Side-chain swaps in a minibinder against a RelE/ParE family toxin

The target was a bacterial RelE/ParE family toxin from a type II toxin-antitoxin system.

Target sequence: MVQYNMDKENYLIYEGVFFRIEWFYDKAGYSQAFEYFRKASPSQKRKFLMLIKKIGDFGKIFDKTKFRYEGDEIYAFKPQPDRYLCFFKKGQKIIVTNGFCKRTNKLPLAEKTIALENKKIYEHLYEE

Starting binder sequence: MLSREEIVKLLRESIARNGDHGLGIQEFMKLYEAKVNWKELDSAETHRLFRIIDETLDEIEEE

Predicted structure:
Amino acid sequence: MVQYNMDKENYLIYEGVFFRIEWFYDKAGYSQAFEYFRKASPSQKRKFLMLIKKIGDFGKIFDKTKFRYEGDEIYAFKPQPDRYLCFFKKGQKIIVTNGFCKRTNKLPLAEKTIALENKKIYEHLYEE
Amino acid sequence: MLSREEIVKLLRESIARNGDHGLGIQEFMKLYEAKVNWKELDSAETHRLFRIIDETLDEIEEE
Repeated sequence: MVQYNMDKENYLIYEGVFFRIEWFYDKAGYSQAFEYFRKASPSQKRKFLMLIKKIGDFGKIFDKTKFRYEGDEIYAFKPQPDRYLCFFKKGQKIIVTNGFCKRTNKLPLAEKTIALENKKIYEHLYEE
Repeated sequence: MLSREEIVKLLRESIARNGDHGLGIQEFMKLYEAKVNWKELDSAETHRLFRIIDETLDEIEEE
């Protein structure tokens, strides 16, 4: 069994006025972003969820200190020091692909590549 | 999707009416949704819209 069978409420982070915001899950039912969030401190969880609410309800994607364009149609939520990469989807949706701590030894390009690969997978799963 | 010129015009008018970028952007987004079915924009169209808005806001700040 290679396909994760969940209803859409299990993908849901927040249903806002302007955007519905969801975790990306691959075919195996794994979400790197959710697993990163789950391990985050209570403080970092609150920062991310407050940012999710602001963007979901008020469309505050034009505050570059909190939400930044990373190129190649990839954007980042910035609950510093963490970043969560995402992309826009038809139907006023934002799909969150991966989370990481900026200021690690890991290259930001590797994380952007993961986001782009997950975007391609997502589009294949839901464009048909 | 509205043209770049239509988006820029509507956004600038909304900001001017409100005297505040935040309130102007919020009004713009509501007006845009009334003119264009926001839910029908695909990923690329949504991205293009937000790049136009962001670039316009940068231009306003430089004035």

All structures and binding outcomes here are computer predictions, not measurements.

Carrying I53N, the binder was predicted to be weaker than the starting design, which remained the parent (the best design so far). Neither version could be placed reliably on the target, so there were no contacts to compare. The swap put a polar amide in place of a hydrophobic side chain in helix 3, and asparagine is also a poor helix former. Either property could have hurt.

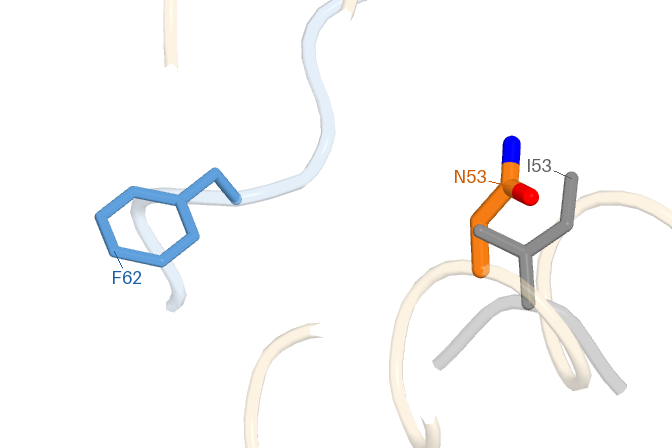
The I53N swap beside target Phe62, with the old side chain in gray, the new one in orange and the target in blue. In every panel, a dashed line is a polar contact in that particular model; only those that persist from model to model count as bonds in the text.

Next came E40W, and predicted affinity for the target worsened. This traded an acidic residue in the binder's loop for a large aromatic one. The binding mode was uncertain before and after, so the loss of charge and the added bulk could not be told apart as causes.

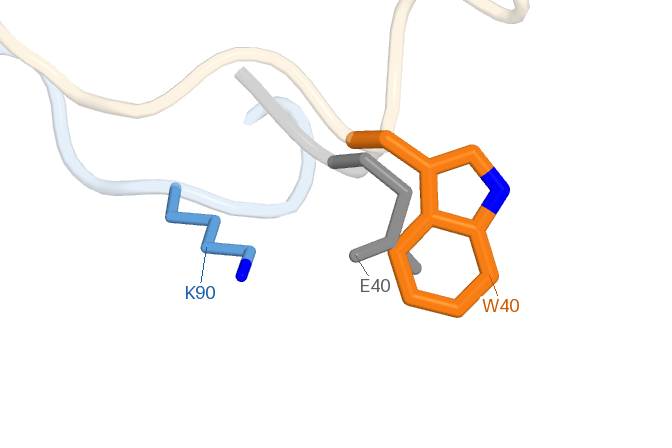
The E40W swap, shown with target Lys90.

For the K39Q mutant, computed affinity stayed about level with the parent, and the swap was not kept. Again there was no dependable picture of the complex. Glutamine is long and polar like lysine but neutral, which suggested that the charge at this loop position mattered little in this background.

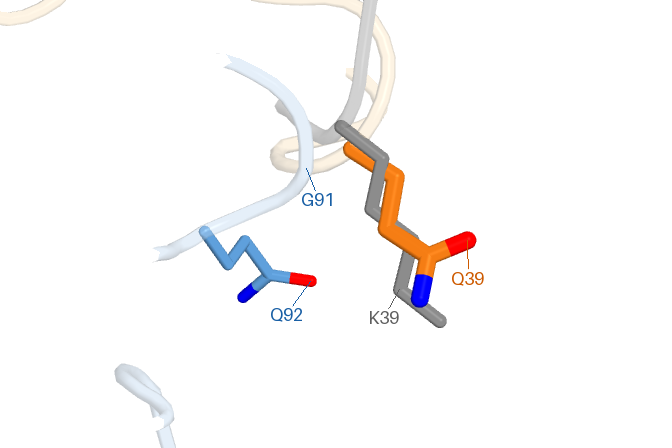
The K39Q swap, shown with target Gly91 and Gln92.

The sequence containing F50H was modelled as binding more loosely. Histidine kept a ring at this helix 3 position, but a smaller and more polar one. A need for hydrophobic bulk was a reasonable guess, though neither version docked clearly enough for contacts to support it.

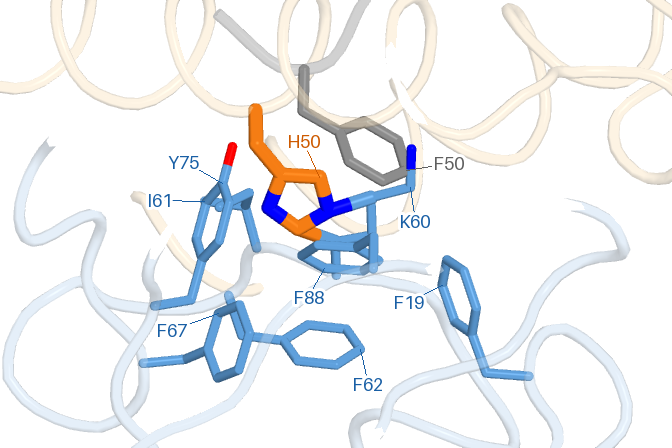
The F50H swap among target residues including Phe19, Phe67, Tyr75 and Phe88.

With L41P, the binder was probably weaker than the parent, going by the prediction. Its placement on the target was still unresolved. Proline restricts the backbone and removes an amide hydrogen, so it may have distorted the loop leading into helix 3, or the binder may have missed the leucine side chain.

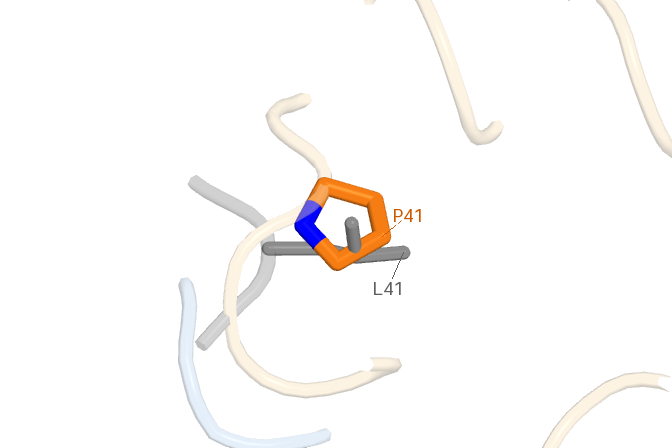
The L41P swap, with no target residue near enough to be drawn.

A44S followed, and predicted affinity improved, making this mutant the parent. The binder now took up a defined position on the target, with its Ser44, early in helix 3, just grazing target Glu73. A hydroxyl can donate a hydrogen bond to a carboxylate, which alanine's methyl cannot do. That may have helped, although so light a touch hardly explained the whole change.

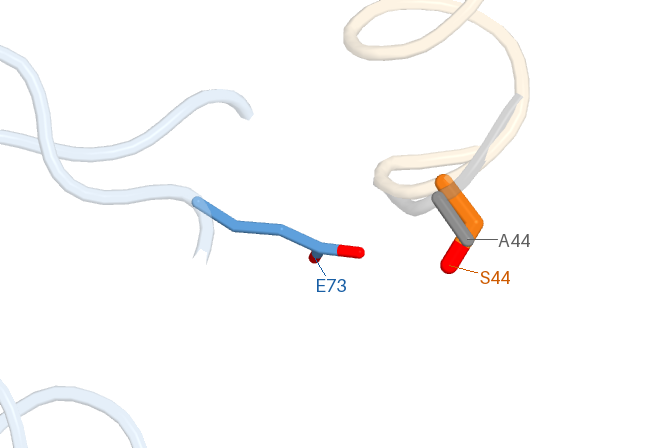
The A44S swap, shown with target Glu73.

For the G22E+I53M mutant, predicted affinity rose sharply, and both swaps were carried forward. Binder position 22, in helix 2, had no consistent target contact as either glycine or glutamate. Position 53 lay against target Phe62 as both isoleucine and methionine. Elsewhere, binder Met29 came to rest on target Phe58, and binder Trp38 on target Phe18. Replacing glycine may have steadied helix 2, and the flexible methionine may have let the binder settle better on this aromatic surface. Because the swaps came together, neither could be given the credit.

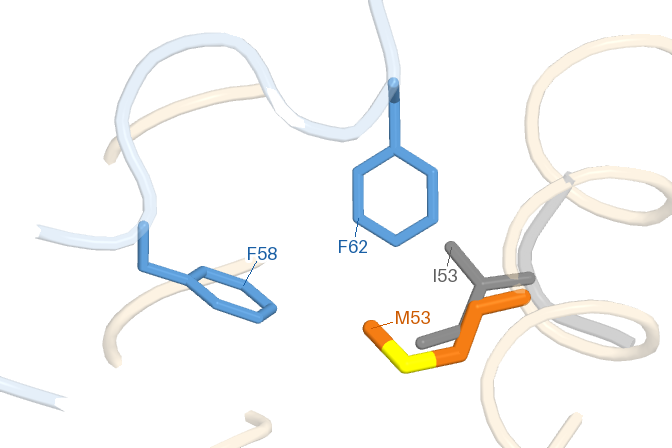
The I53M swap from the double mutant, shown with target Phe58 and Phe62.

The sequence containing D42E was predicted to bind more loosely and was dropped. In the binder's loop, Asp42 had only brushed target Lys90, whereas the longer Glu42 lay against it and formed a salt bridge. Binder Ser43 also picked up target Lys89. However, binder Met29 left target Phe58, and a hydrogen bond that the parent made from Ser44 to target Glu73 disappeared. Salt bridges near solvent often add little, and this one apparently did not pay for the losses elsewhere.

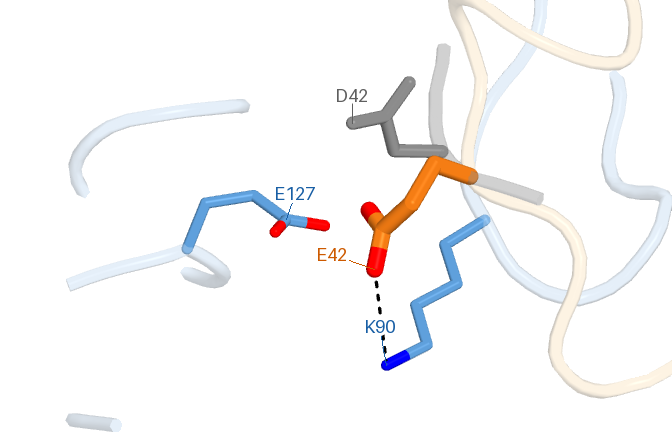
The D42E swap, shown with target Lys90 and Glu127.

Carrying T46M, the binder was expected to be much stronger than the parent, and it took over that role. Thr46, in helix 3, had touched target Phe88. Met46 kept that contact and also reached target Phe19, while binder Asp42 settled against target Lys90. Methionine is long and nonpolar, and its sulfur sits well against aromatic rings, so it probably filled space by these phenylalanines that the short, polar threonine could not. It is also more comfortable in a helix than the beta-branched threonine.

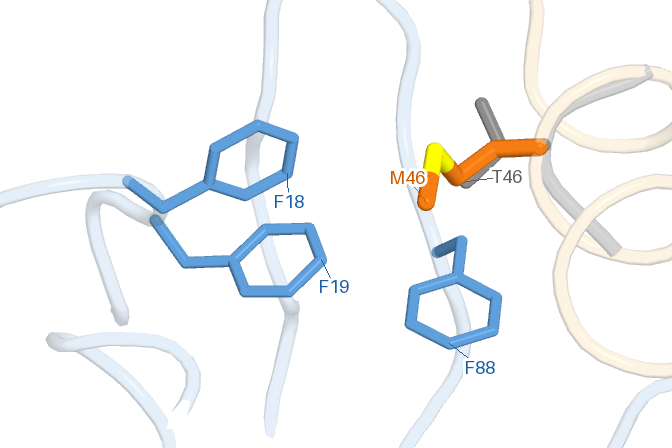
The T46M swap, shown with target Phe18, Phe19 and Phe88.

Next was R51E, and computed affinity worsened, so the arginine stayed. Binder Arg51, in helix 3, had leaned on target Tyr69, but Glu51 found no regular partner. Binder His47 also lost its packing with target Tyr75, and binder Asp42 with target Lys90, although binder Ser43 gained a hydrogen bond to target Glu73. Arginine's flat, positive end group suits an aromatic ring, and a shorter, negative side chain was probably a poor match for these tyrosines.

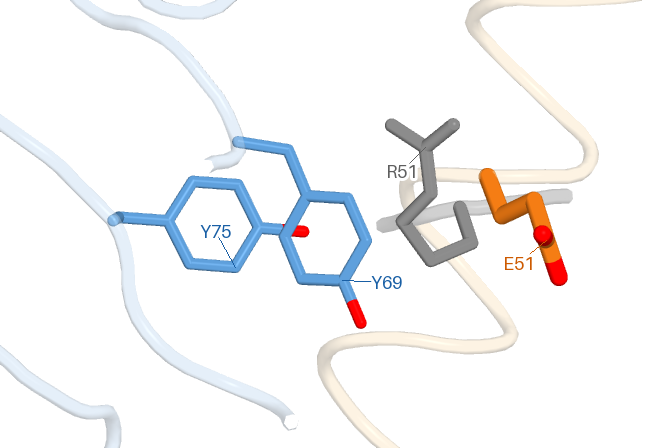
The R51E swap, shown with target Tyr69 and Tyr75.

For the E33K mutant, predicted affinity rose, and it became the parent. Glu33, in helix 2 of the binder, had made no lasting contact with the target, whereas Lys33 lay along target Val17 and Phe18. Binder Ser43 meanwhile exchanged a hydrogen bond to the backbone of target Phe88 for packing against that residue. Although the swap reversed a charge, no new salt bridge appeared. More likely, lysine's longer carbon chain covered the hydrophobic patch while its charged tip stayed in water or interacted with the ring.

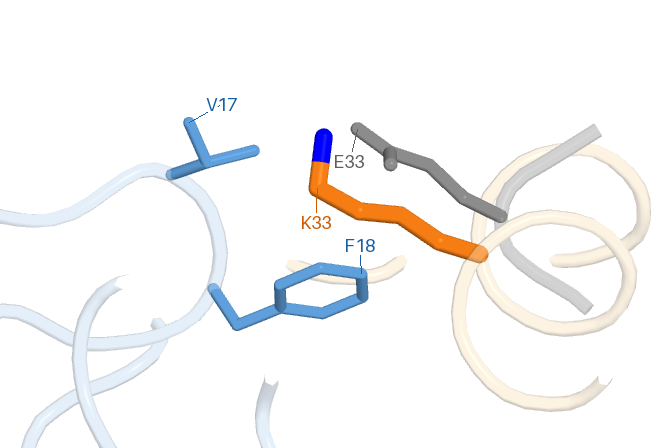
The E33K swap by target Val17 and Phe18, with the old binder overlaid on the new pose.

The sequence containing H21D bound about as tightly as the parent in the predictions and was not kept. His21, in helix 2, had rested on target Phe62, and Asp21 had no stable contact. Binder Glu22 lost the hydrogen bond it had by then formed to the backbone of target Phe62, and binder Asp42 came off target Lys90, while binder Phe50 gained target Ile55. Either these changes offset each other or the histidine's contact was worth little.

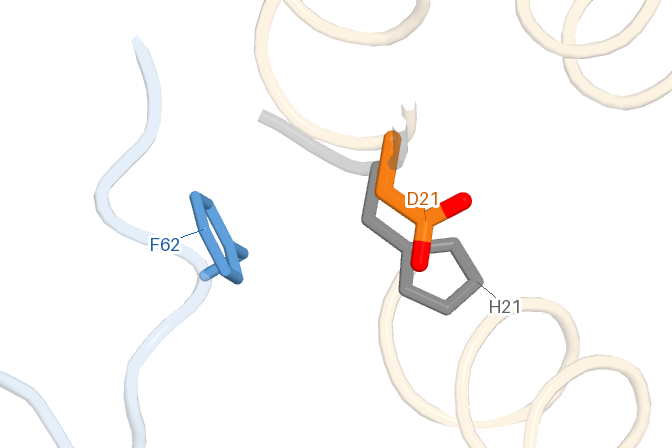
The H21D swap, shown with target Phe62.

With L57I, the binder was predicted to be much the same as the parent, and leucine was retained. Both side chains sat against target Phe62 from the later part of helix 3. New packing of binder Glu22 on target Ile61 and binder Asp54 on target Lys64 brought no evident benefit. The site seemed to accept either shape of a medium-sized aliphatic side chain.

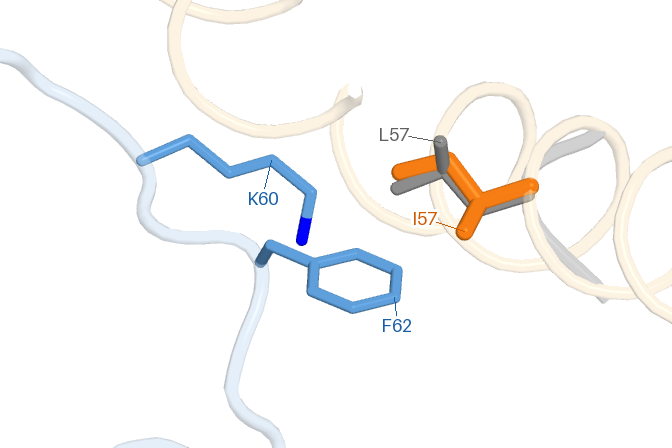
The L57I swap, shown with target Lys60 and Phe62.

Then came K33R, and modelled affinity was maintained, so the parent kept its lysine. Arg33 still lay on target Phe18, but it hydrogen-bonded to the backbone of target Val17 where lysine had packed against that residue. The two long, positive side chains appeared to be interchangeable here, even though they met this target loop in different ways.

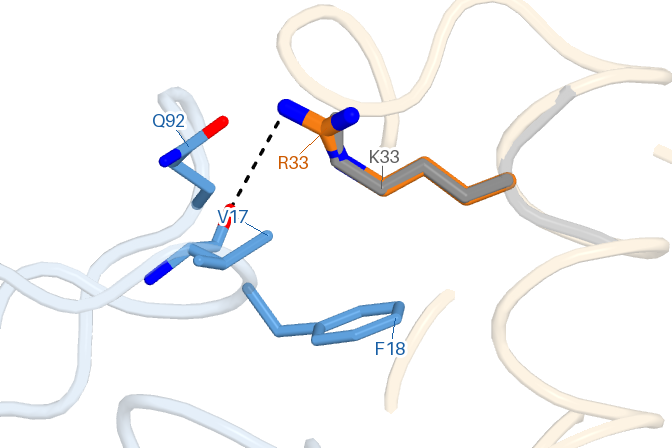
The K33R swap, shown with target Val17, Phe18 and Gln92.

For the M46Q mutant, predicted affinity fell, and methionine stayed. Gln46 reached target Phe19 and Phe88 just as Met46 had, but it presented a polar amide to them. Binder Lys33 also lost target Val17, and the binder's loop lost both the backbone hydrogen bond from Lys39 to target Gly91 and the salt bridge from Glu40 to target Lys90. Binder Ser43 gained target Lys89. Taken with the threonine result, this suggested that position 46 needed hydrophobic character as well as reach.

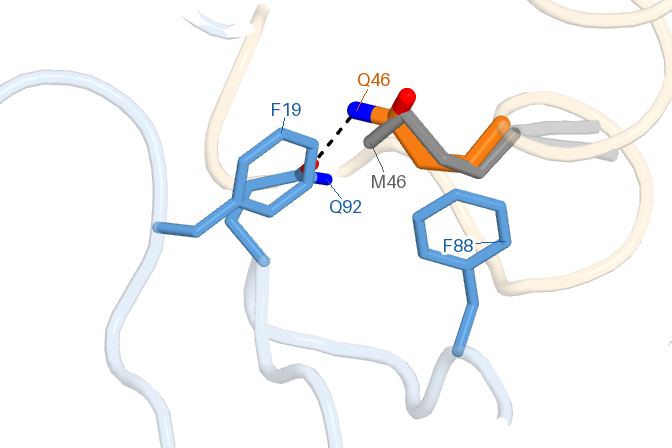
The M46Q swap, shown with target Phe19, Phe88 and Gln92.

The sequence containing F50L was computed to bind more loosely and was set aside. Binder Phe50 had nestled among target Phe19, Lys60, Phe67, Tyr75 and Phe88, of which Leu50 kept only Tyr75 and Phe88. The backbone hydrogen bond between binder Lys39 and target Gly91 also went, and binder Lys33 switched from packing on target Val17 to bonding with its backbone. Leucine was presumably too small for this largely aromatic pocket. Histidine had also done worse earlier, so the site seemed to want a full-sized, nonpolar ring.

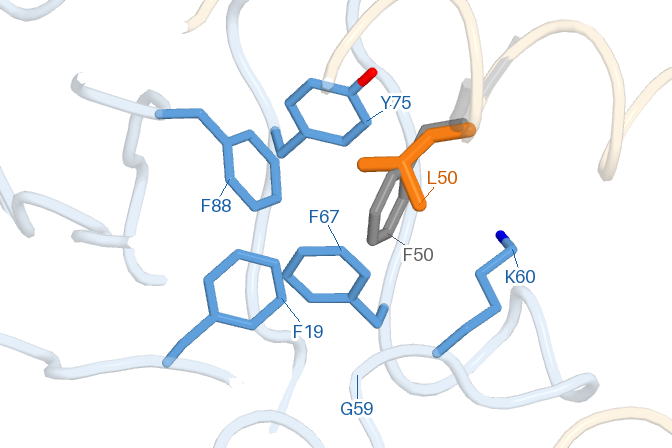
The F50L swap among target Phe19, Gly59, Lys60, Phe67, Tyr75 and Phe88.

Carrying K33F, the binder was predicted to be far weaker than the parent, and the swap was dropped. Phe33 touched target Phe18 but not Val17. Along helix 2, binder Met29 lost target Lys60, and binder Glu22 lost its hydrogen bond to the backbone of target Phe62. The rigid ring may have nudged the helix out of place. Of the residues tried here, the flexible, positive lysine and arginine did best, so a hydrophobic patch on the target did not automatically call for a hydrophobic partner.

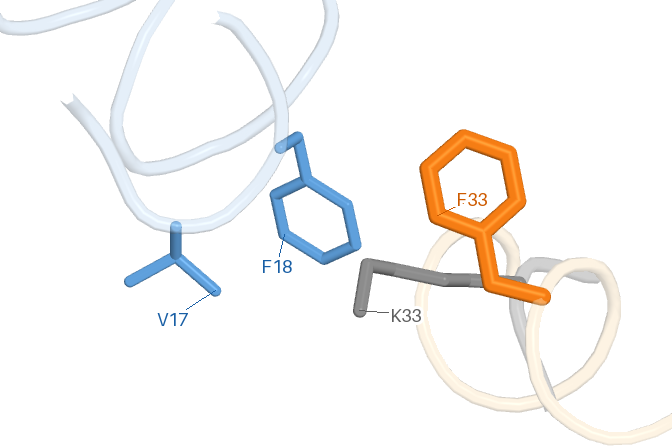
The K33F swap, shown with target Val17 and Phe18.

The best design overall was G22E+E33K+A44S+T46M+I53M, which had a confidently modelled interface and was predicted to bind far better than the start.

Final binder sequence: MLSREEIVKLLRESIARNGDHELGIQEFMKLYKAKVNWKELDSSEMHRLFRIMDETLDEIEEE

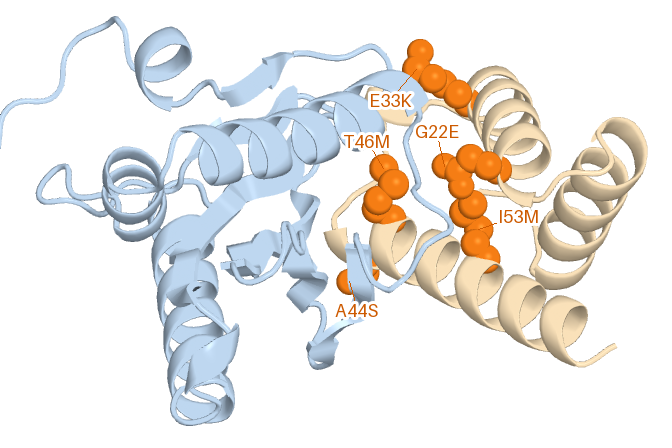
The whole final complex, with the target in pale blue, the binder in pale orange and the side chains that differ from the start as orange spheres.

Against this target, the predictions favored well-fitted nonpolar side chains on helix 3, facing the aromatic surface around target Phe19 and Phe88. That meant phenylalanine at binder position 50 and a long, hydrophobic methionine at 46. Beside them, binder His47 and Arg51 met target Tyr69, with His47 also hydrogen-bonding to target Tyr75, and serine was preferred to alanine at 44. Position 57 took leucine or isoleucine against target Phe62. Binder Glu22 and Met53 were favored as a pair. In the final model, Glu22 formed a salt bridge with target Lys54 and a hydrogen bond to the Phe62 backbone, while Met53 lay against target Lys60.

Around that core, the predictions favored lysine or arginine at binder position 33, against target Val17 and Phe18. The binder's loop held on through Trp38 at target Phe18 and Phe19, the Lys39 backbone at target Gly91, and Glu40 at target Lys90. Binder Asp54 and Asp58 paired with target Lys60 and Lys64, respectively, though like Trp38 they were never varied. The swaps to avoid, by these predictions, were polar residues at 46, asparagine at 53, a smaller or more polar side chain at 50, glutamate at 33 or 51, phenylalanine at 33, and the loop changes E40W, L41P and D42E.